# Editing an antibody Fv against a bacterial LSM domain-containing protein

The target, a bacterial LSM domain-containing protein: MQDSKSTYKKEYRNITIRTTDGSTLQGKVNIGIKERVSDIFTKTENPFIVLLDAEHRDGSGKVLFVNKRNIVWVEPGDQ

The starting Fv, with heavy (HC) and light (LC) chains each numbered sequentially: VH: EVQLVESGGGLIQPGGSLRLSCAASGLDVRESIMHWVRQAPGKGLEWVSVLNIMLKTYYADSVKGRFTISRNNSKNTLYLQMNSLRAEDTAIYYCARQRGFQFPSWGQGTLVTVSS VL: DIQMTQSPSSVSASVGDRVTITCRASQGINNYLAWYQQKPGKAPQLLIYAASSLQSGVPPRFSGSGSGTDFTLTITSLQPEDFASYYCQQLHGYSSFTFGGGTKVEIK

Co-folded model of the target and the binder:
Amino acid sequence: MQDSKSTYKKEYRNITIRTTDGSTLQGKVNIGIKERVSDIFTKTENPFIVLLDAEHRDGSGKVLFVNKRNIVWVEPGDQ
Amino acid sequence: EVQLVESGGGLIQPGGSLRLSCAASGLDVRESIMHWVRQAPGKGLEWVSVLNIMLKTYYADSVKGRFTISRNNSKNTLYLQMNSLRAEDTAIYYCARQRGFQFPSWGQGTLVTVSS
Amino acid sequence: DIQMTQSPSSVSASVGDRVTITCRASQGINNYLAWYQQKPGKAPQLLIYAASSLQSGVPPRFSGSGSGTDFTLTITSLQPEDFASYYCQQLHGYSSFTFGGGTKVEIK
């Protein structure tokens, strides 16, 4: 029997992203049923991540679609 | 508490190979940006390599093509494979964890001596 | 690679002295600069990140300033435990993370 909760799990993790244009972005990513933020990059083929509650210089609460190609590093926040 | 413990240093002849290990606790190497930094005796710090959580690796020009950074996830251990060693690779080798724009956590270092 | 030029290479000072150490980057690095202290036989320890932010547990006599290309570490009243080597590091890049050449602070 499949665990029905695993298909609908929402688990948000704070992350910091540095982009190819030199920006630093902070927000939340849904890792779903995955254990780790890194799994989004190593275990999925989706070229985008969805960054929730993104904080940019004069904006907050935005949803950004960030192409993984433009991410130079990602750092999961401390729990 | 983050702890990093390097091992695998020793005496080796030029042209030889060594693999350094950095056993980590208090962090998950899959979720950490990990570095190697070296320091020749009596000299300053020299950045060597990074492995990030996207599995991207980068190297200082002085070691590019000879050194390979890697990790073993189940052992929570970072490695530095050093091939074609030269006398100028003689140094204490530290592993370090990056957080944001600093390295707050360092190991104690392991000495590599390359001499005839 | 971004080159970090640190000066002086050494300074001889007494307890209570003010010590100033500078770092210059070969290109703009915003405030992506850290300062480390290293005592003989020990690993470096973080003092300052983001050019001017003190790491937790670092005494307030340490301060950092600067942005862009020119950066300064200041110790306002040197204590016996501050005799050590100091390094700046740029973290502006993602493919290299170069250090300054270091400054040895010695007892006069």

All structures and outcomes come from comparing computationally predicted complexes; none is measured.

## Variant 1

HC glycine 100 to leucine, LC tyrosine 32 to glutamate and LC serine 95 to glycine are together predicted to improve on the starting binder. HC Leu100 keeps glycine's backbone hydrogen bond to target Glu75 and adds packing against target Thr16, Trp73 and Glu75. LC Glu32 replaces tyrosine's hydrogen bond and packing with a salt bridge to target Arg18. LC position 95 makes no lasting contact, so the other edits are the likelier causes. This variant becomes the incumbent, the design on which new edits are made.

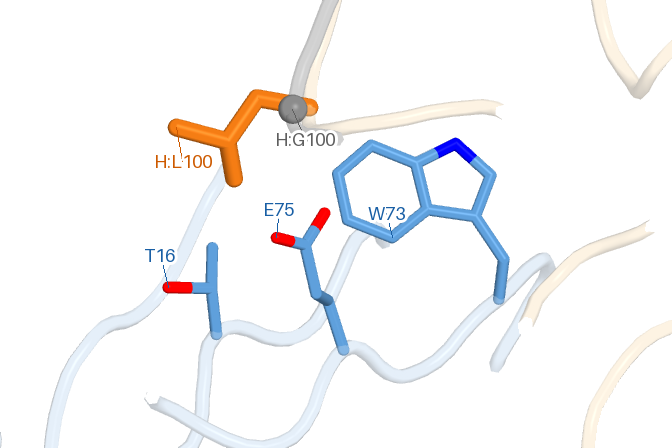
HC glycine 100 to leucine (old side chain gray, new orange), with target Thr16, Trp73 and Glu75 in blue. Throughout, dashed lines are the polar contacts of just the one model drawn; the text follows the consensus of the predictions, so the two can differ.

## Variant 2

For HC arginine 30 to glutamine, predicted binding increases. In CDR-H1, the arginine sits against target Arg36, another positive charge. Glutamine keeps the packing, and relief from repulsion probably outweighs a lost backbone hydrogen bond to target Ser38. The edit is kept.

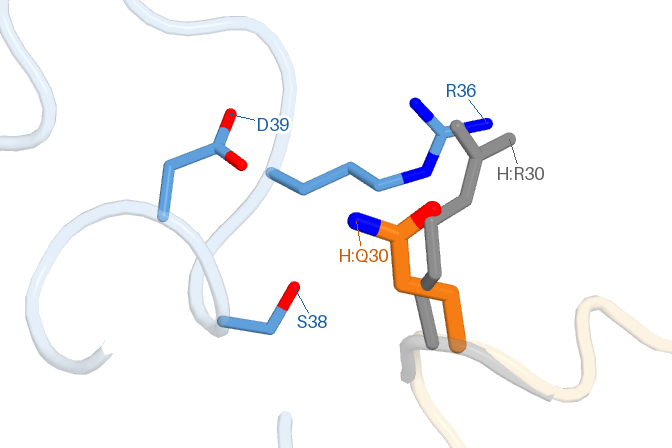
HC arginine 30 to glutamine, with target Arg36, Ser38 and Asp39.

## Variant 3

If tested, HC glutamate 31 to leucine, HC leucine 100 to asparagine and LC glutamate 32 to leucine should come out far behind the incumbent. The complex cannot be modelled reliably, leaving only the old contacts as a guide. Leucine side chains cannot reproduce HC Glu31's hydrogen bonds to target Val37 and Ser38, or LC Glu32's salt bridge.

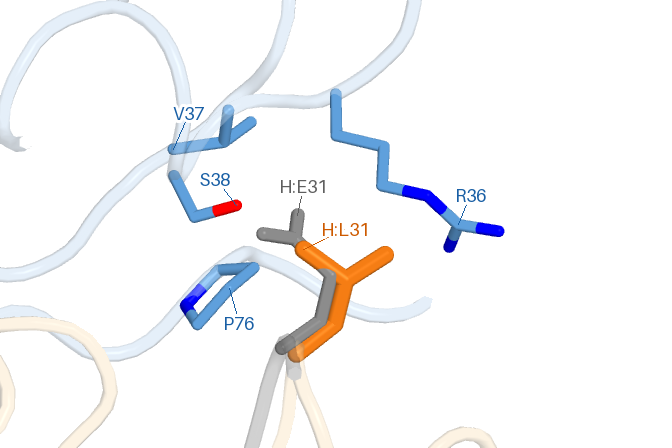
HC glutamate 31 to leucine, with target Arg36, Val37, Ser38 and Pro76.

## Variant 4

After HC methionine 54 to tyrosine, HC leucine 55 to tyrosine and HC leucine 100 to phenylalanine, predicted affinity is much lower. In CDR-H2, HC Met54 lies against target Phe41 and residues 71–74. Tyrosine gains a hydrogen bond to the target Ile71 backbone but gives up target residues 72–74. HC Tyr55 loses target Thr42, while HC Phe100 loses target Trp73 and the backbone hydrogen bond. Rigid rings may fit these surfaces less well than flexible chains.

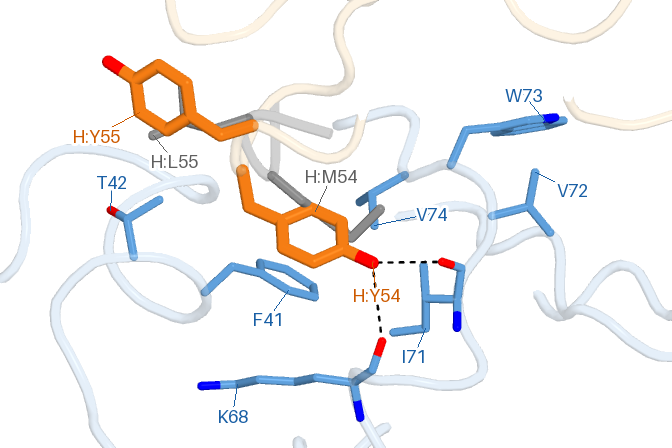
HC methionine 54 and leucine 55 to tyrosine, with target Phe41, Thr42 and Ile71 through Val74.

## Variant 5

HC glutamate 31 to alanine, HC asparagine 52 to glutamine and HC phenylalanine 101 to leucine produce much weaker predicted binding. No dependable structure emerges. Alanine removes a carboxylate that appears to cap the target helix beginning at Val37. The other edits may disturb HC Asn52's hydrogen bond to target Val72 and HC Phe101's packing against target Arg18 and Trp73.

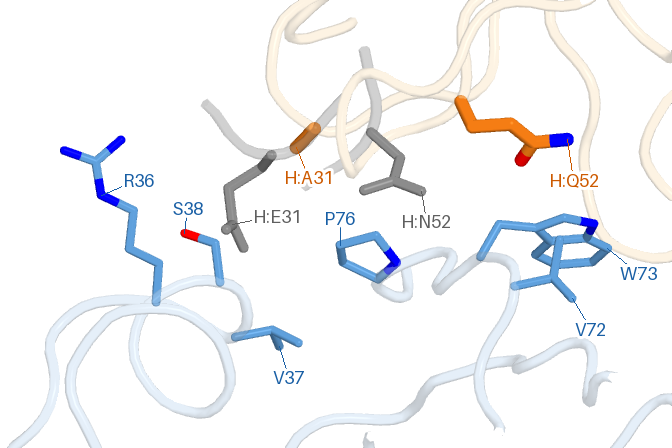
HC glutamate 31 to alanine and asparagine 52 to glutamine, with target Val37, Ser38, Val72 and Trp73.

## Variant 6

Engineered into the incumbent, HC glutamine 30 to glutamate, HC leucine 100 to aspartate and LC tyrosine 94 to threonine are expected to loosen binding. HC Glu30 gains a salt bridge to target Arg36 but lies near target Asp39. HC Asp100 loses leucine's packing and puts negative charge beside target Glu75, while LC Thr94 loses contact with target Thr20. Repulsion and lost packing plausibly outweigh the gains.

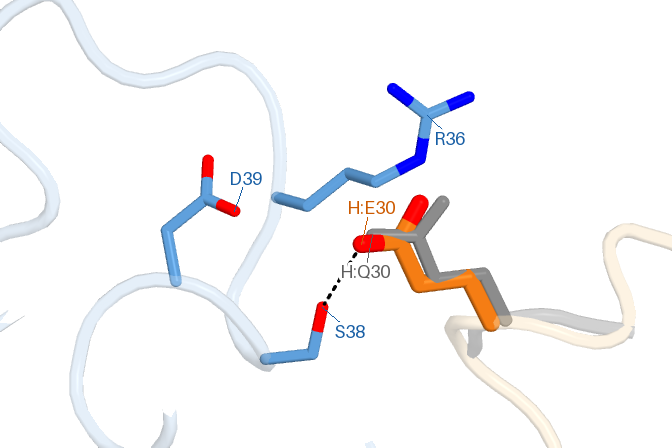
HC glutamine 30 to glutamate, with target Arg36, Ser38 and Asp39.

## Variant 7

Against the incumbent, LC phenylalanine 97 to tyrosine is predicted to leave binding about unchanged. Either ring in CDR-L3 only grazes target Trp73, and the added hydroxyl finds no target partner. The edit is not kept.

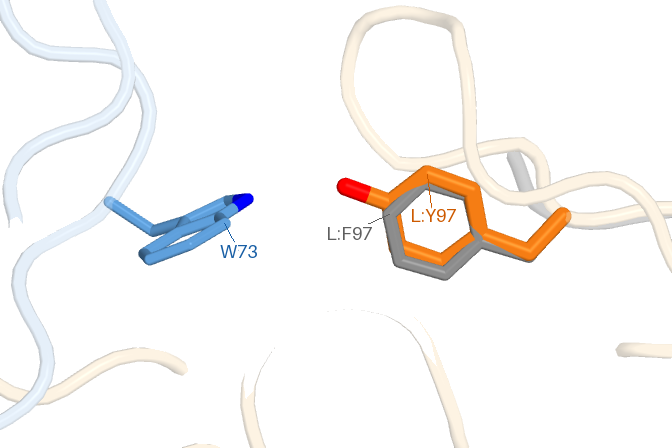
LC phenylalanine 97 to tyrosine, with target Trp73.

## Variant 8

For HC aspartate 28 to glutamate, HC phenylalanine 101 to valine and LC phenylalanine 97 to tyrosine, computed binding decreases. HC Glu28 preserves the salt bridge to target Arg36, and the LC edit is neutral alone. Suspicion therefore falls on HC Val101 in CDR-H3, which loses target Arg18 and scarcely reaches target Trp73.

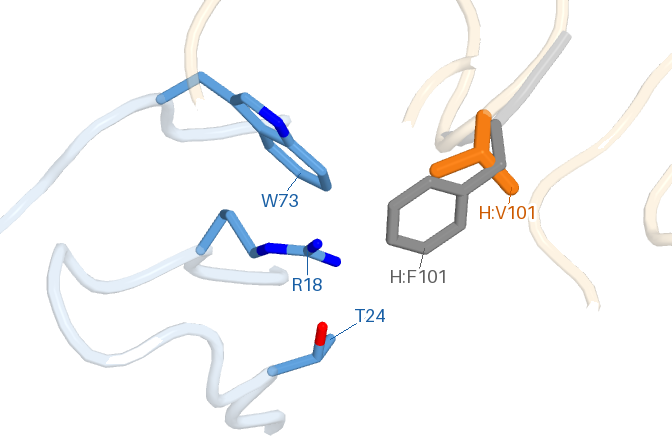
HC phenylalanine 101 to valine, with target Arg18, Thr24 and Trp73.

## Variant 9

HC leucine 55 to tyrosine, HC lysine 56 to tyrosine and HC leucine 100 to asparagine should, if tested, trail the incumbent by a wide margin. Both tyrosines merely brush the target, giving up packing against its Thr42 and a hydrogen bond to its Ile71 backbone. HC Asn100 keeps the backbone bond to target Glu75 but loses leucine's packing. Any of these losses could contribute.

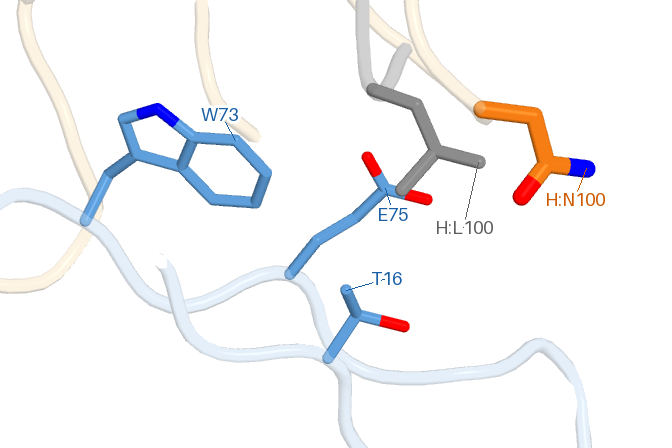
HC leucine 100 to asparagine, with target Thr16, Trp73 and Glu75.

## Variant 10

After HC asparagine 52 to aspartate, LC glycine 93 to tyrosine and LC phenylalanine 97 to tyrosine, modelled affinity is higher. HC Asp52 loses the hydrogen bond to target Val72, and LC Tyr93 makes no lasting contact. However, LC Tyr97 now hydrogen-bonds to target Trp73, LC Tyr94 packs against that same ring, and HC Arg97 forms a salt bridge with target Asp78. The interface seems to resettle, losing a few other contacts, and no single edit can be credited. All three enter the incumbent.

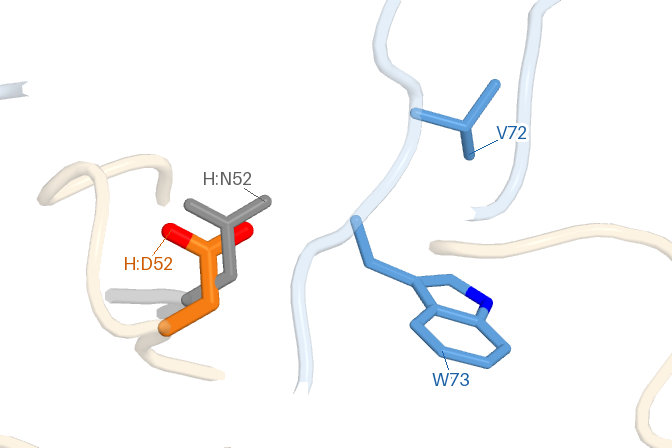
HC asparagine 52 to aspartate, with target Val72 and Trp73.

## Variant 11

LC tyrosine 94 to leucine produces weaker predicted binding. Leucine still meets target Val72 but loses target Trp73, and HC Arg97's salt bridge also disappears. Tyrosine's shape apparently suits spanning these neighbouring strand residues.

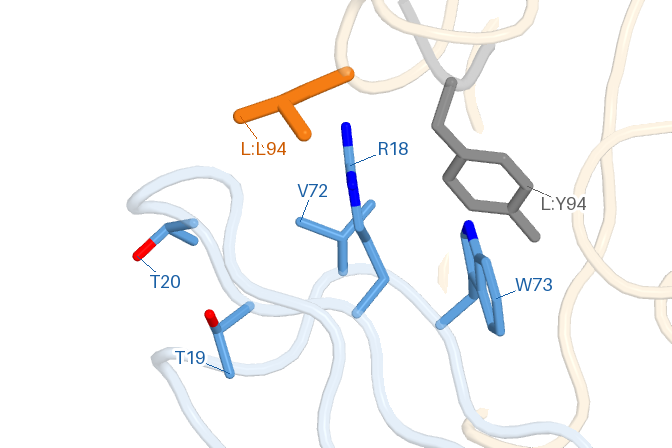
LC tyrosine 94 to leucine, with target Thr20, Val72 and Trp73.

## Variant 12

Built into the incumbent, HC isoleucine 53 to leucine, HC phenylalanine 101 to tryptophan and LC glutamate 32 to serine are predicted to loosen binding greatly. HC Leu53 retains isoleucine's contacts. HC Trp101 trades target Arg18 for target Thr24, and LC Ser32 loses the salt bridge. Releasing target Arg18 from both chains is the likeliest cost.

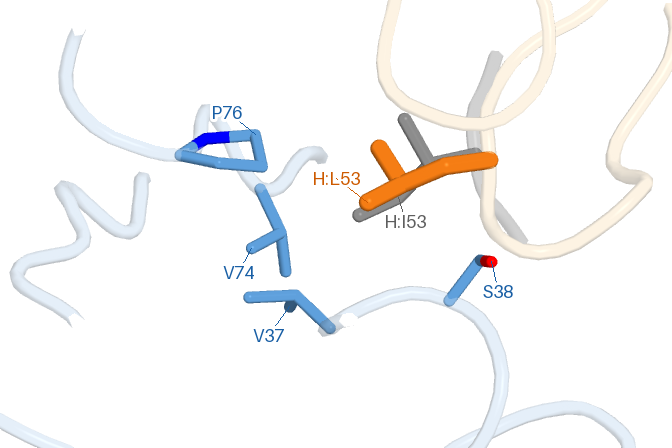
HC isoleucine 53 to leucine, with target Val37, Ser38, Val74 and Pro76.

## Variant 13

HC aspartate 28 to tyrosine, HC leucine 100 to glycine and LC tyrosine 94 to asparagine are predicted to make a far poorer binder than the incumbent. Respectively, they lose the salt bridge to target Arg36, packing against target Thr16 and packing against target Trp73. New hydrogen bonds from LC Asn94 to the target backbone at Thr19 and Thr20 apparently cannot compensate.

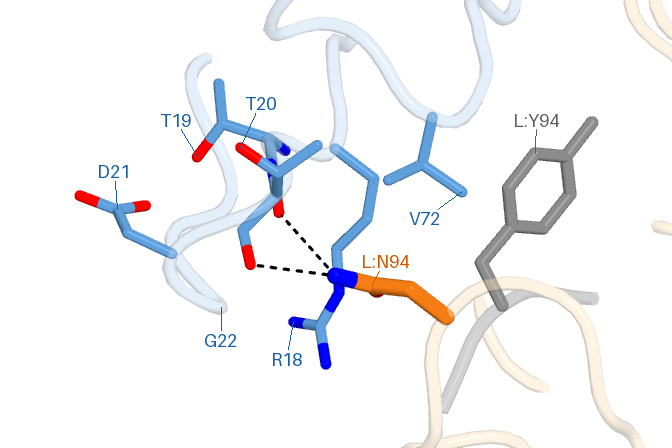
LC tyrosine 94 to asparagine, with the old binder overlaid on the new pose beside target Thr19, Thr20 and Val72.

## Variant 14

For HC glutamine 30 to tyrosine, HC arginine 99 to tyrosine and LC tyrosine 94 to tryptophan, computed binding falls sharply. HC Tyr30 still rests against target Arg36, but HC Tyr99 forfeits salt bridges to target Glu75 and Asp78, and LC Trp94 exchanges target Trp73 for target Thr20. HC Asp28 and HC Arg97 also lose their salt bridges, so broken charge pairing probably contributes.

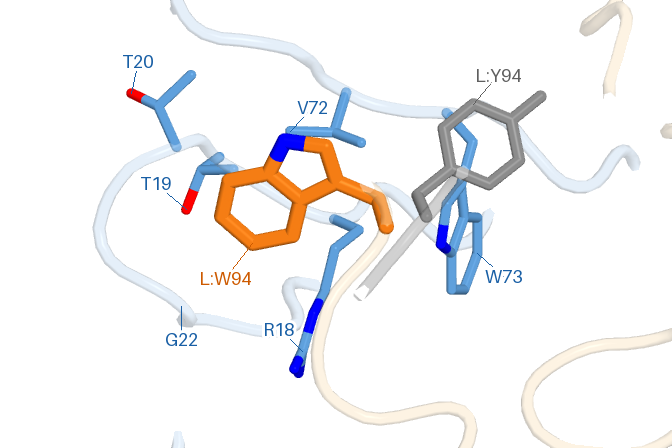
LC tyrosine 94 to tryptophan, with target Thr20, Val72 and Trp73.

## Variant 15

If tested, HC leucine 100 to arginine should come out roughly level with the incumbent. Arginine packs against target Trp73 instead of target Thr16 and keeps the backbone hydrogen bond to target Glu75. Its long aliphatic stem may stand in for leucine. The incumbent stays.

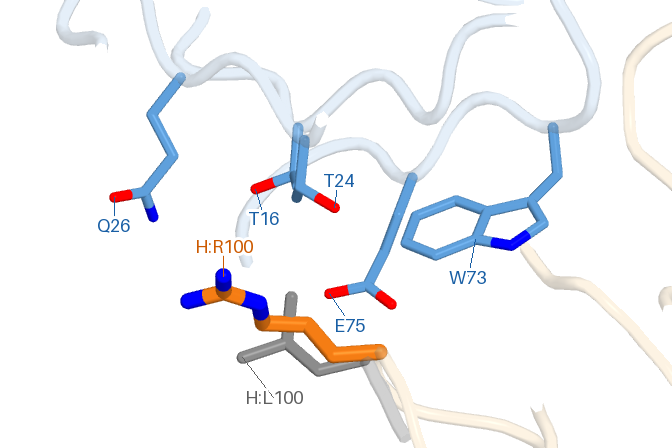
HC leucine 100 to arginine, with target Thr16, Trp73 and Glu75.

## What this target wants

Variant 10 is the best design, predicted to bind far better than the start. It carries HC Gln30, Asp52 and Leu100, and LC Glu32, Tyr93, Gly95 and Tyr97.

Its sequence: VH: EVQLVESGGGLIQPGGSLRLSCAASGLDVQESIMHWVRQAPGKGLEWVSVLDIMLKTYYADSVKGRFTISRNNSKNTLYLQMNSLRAEDTAIYYCARQRLFQFPSWGQGTLVTVSS VL: DIQMTQSPSSVSASVGDRVTITCRASQGINNELAWYQQKPGKAPQLLIYAASSLQSGVPPRFSGSGSGTDFTLTITSLQPEDFASYYCQQLHYYGSYTFGGGTKVEIK

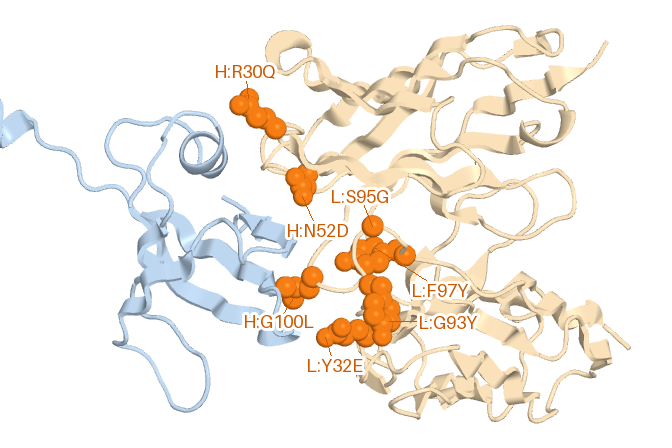
The final complex, with the target pale blue, the binder pale orange and the edited side chains as orange spheres.

The predictions favor complementary charges around a closely packed target strand, though most of the evidence comes from combined edits. Acidic HC Asp28 and LC Glu32 meet target Arg36 and Arg18, while HC Arg97 and Arg99 serve the target's acidic Glu75–Asp78 stretch. HC Glu31 hydrogen-bonds to the start of the target helix.

For packing, they favor HC Phe101 and LC Tyr94 against target Trp73, and flexible, nonpolar HC Met54 and Leu55. HC position 100 accepts leucine or arginine, and neutral glutamine suits HC position 30, near target charges of both signs.

They disfavor placing like charges together, abandoning target Arg18, stripping HC Glu31's carboxylate and shrinking the aromatic contacts. Extra bulk is no general remedy: variants with tyrosines at HC positions 54–56, or tryptophan at HC 101 or LC 94, are all predicted to bind much worse.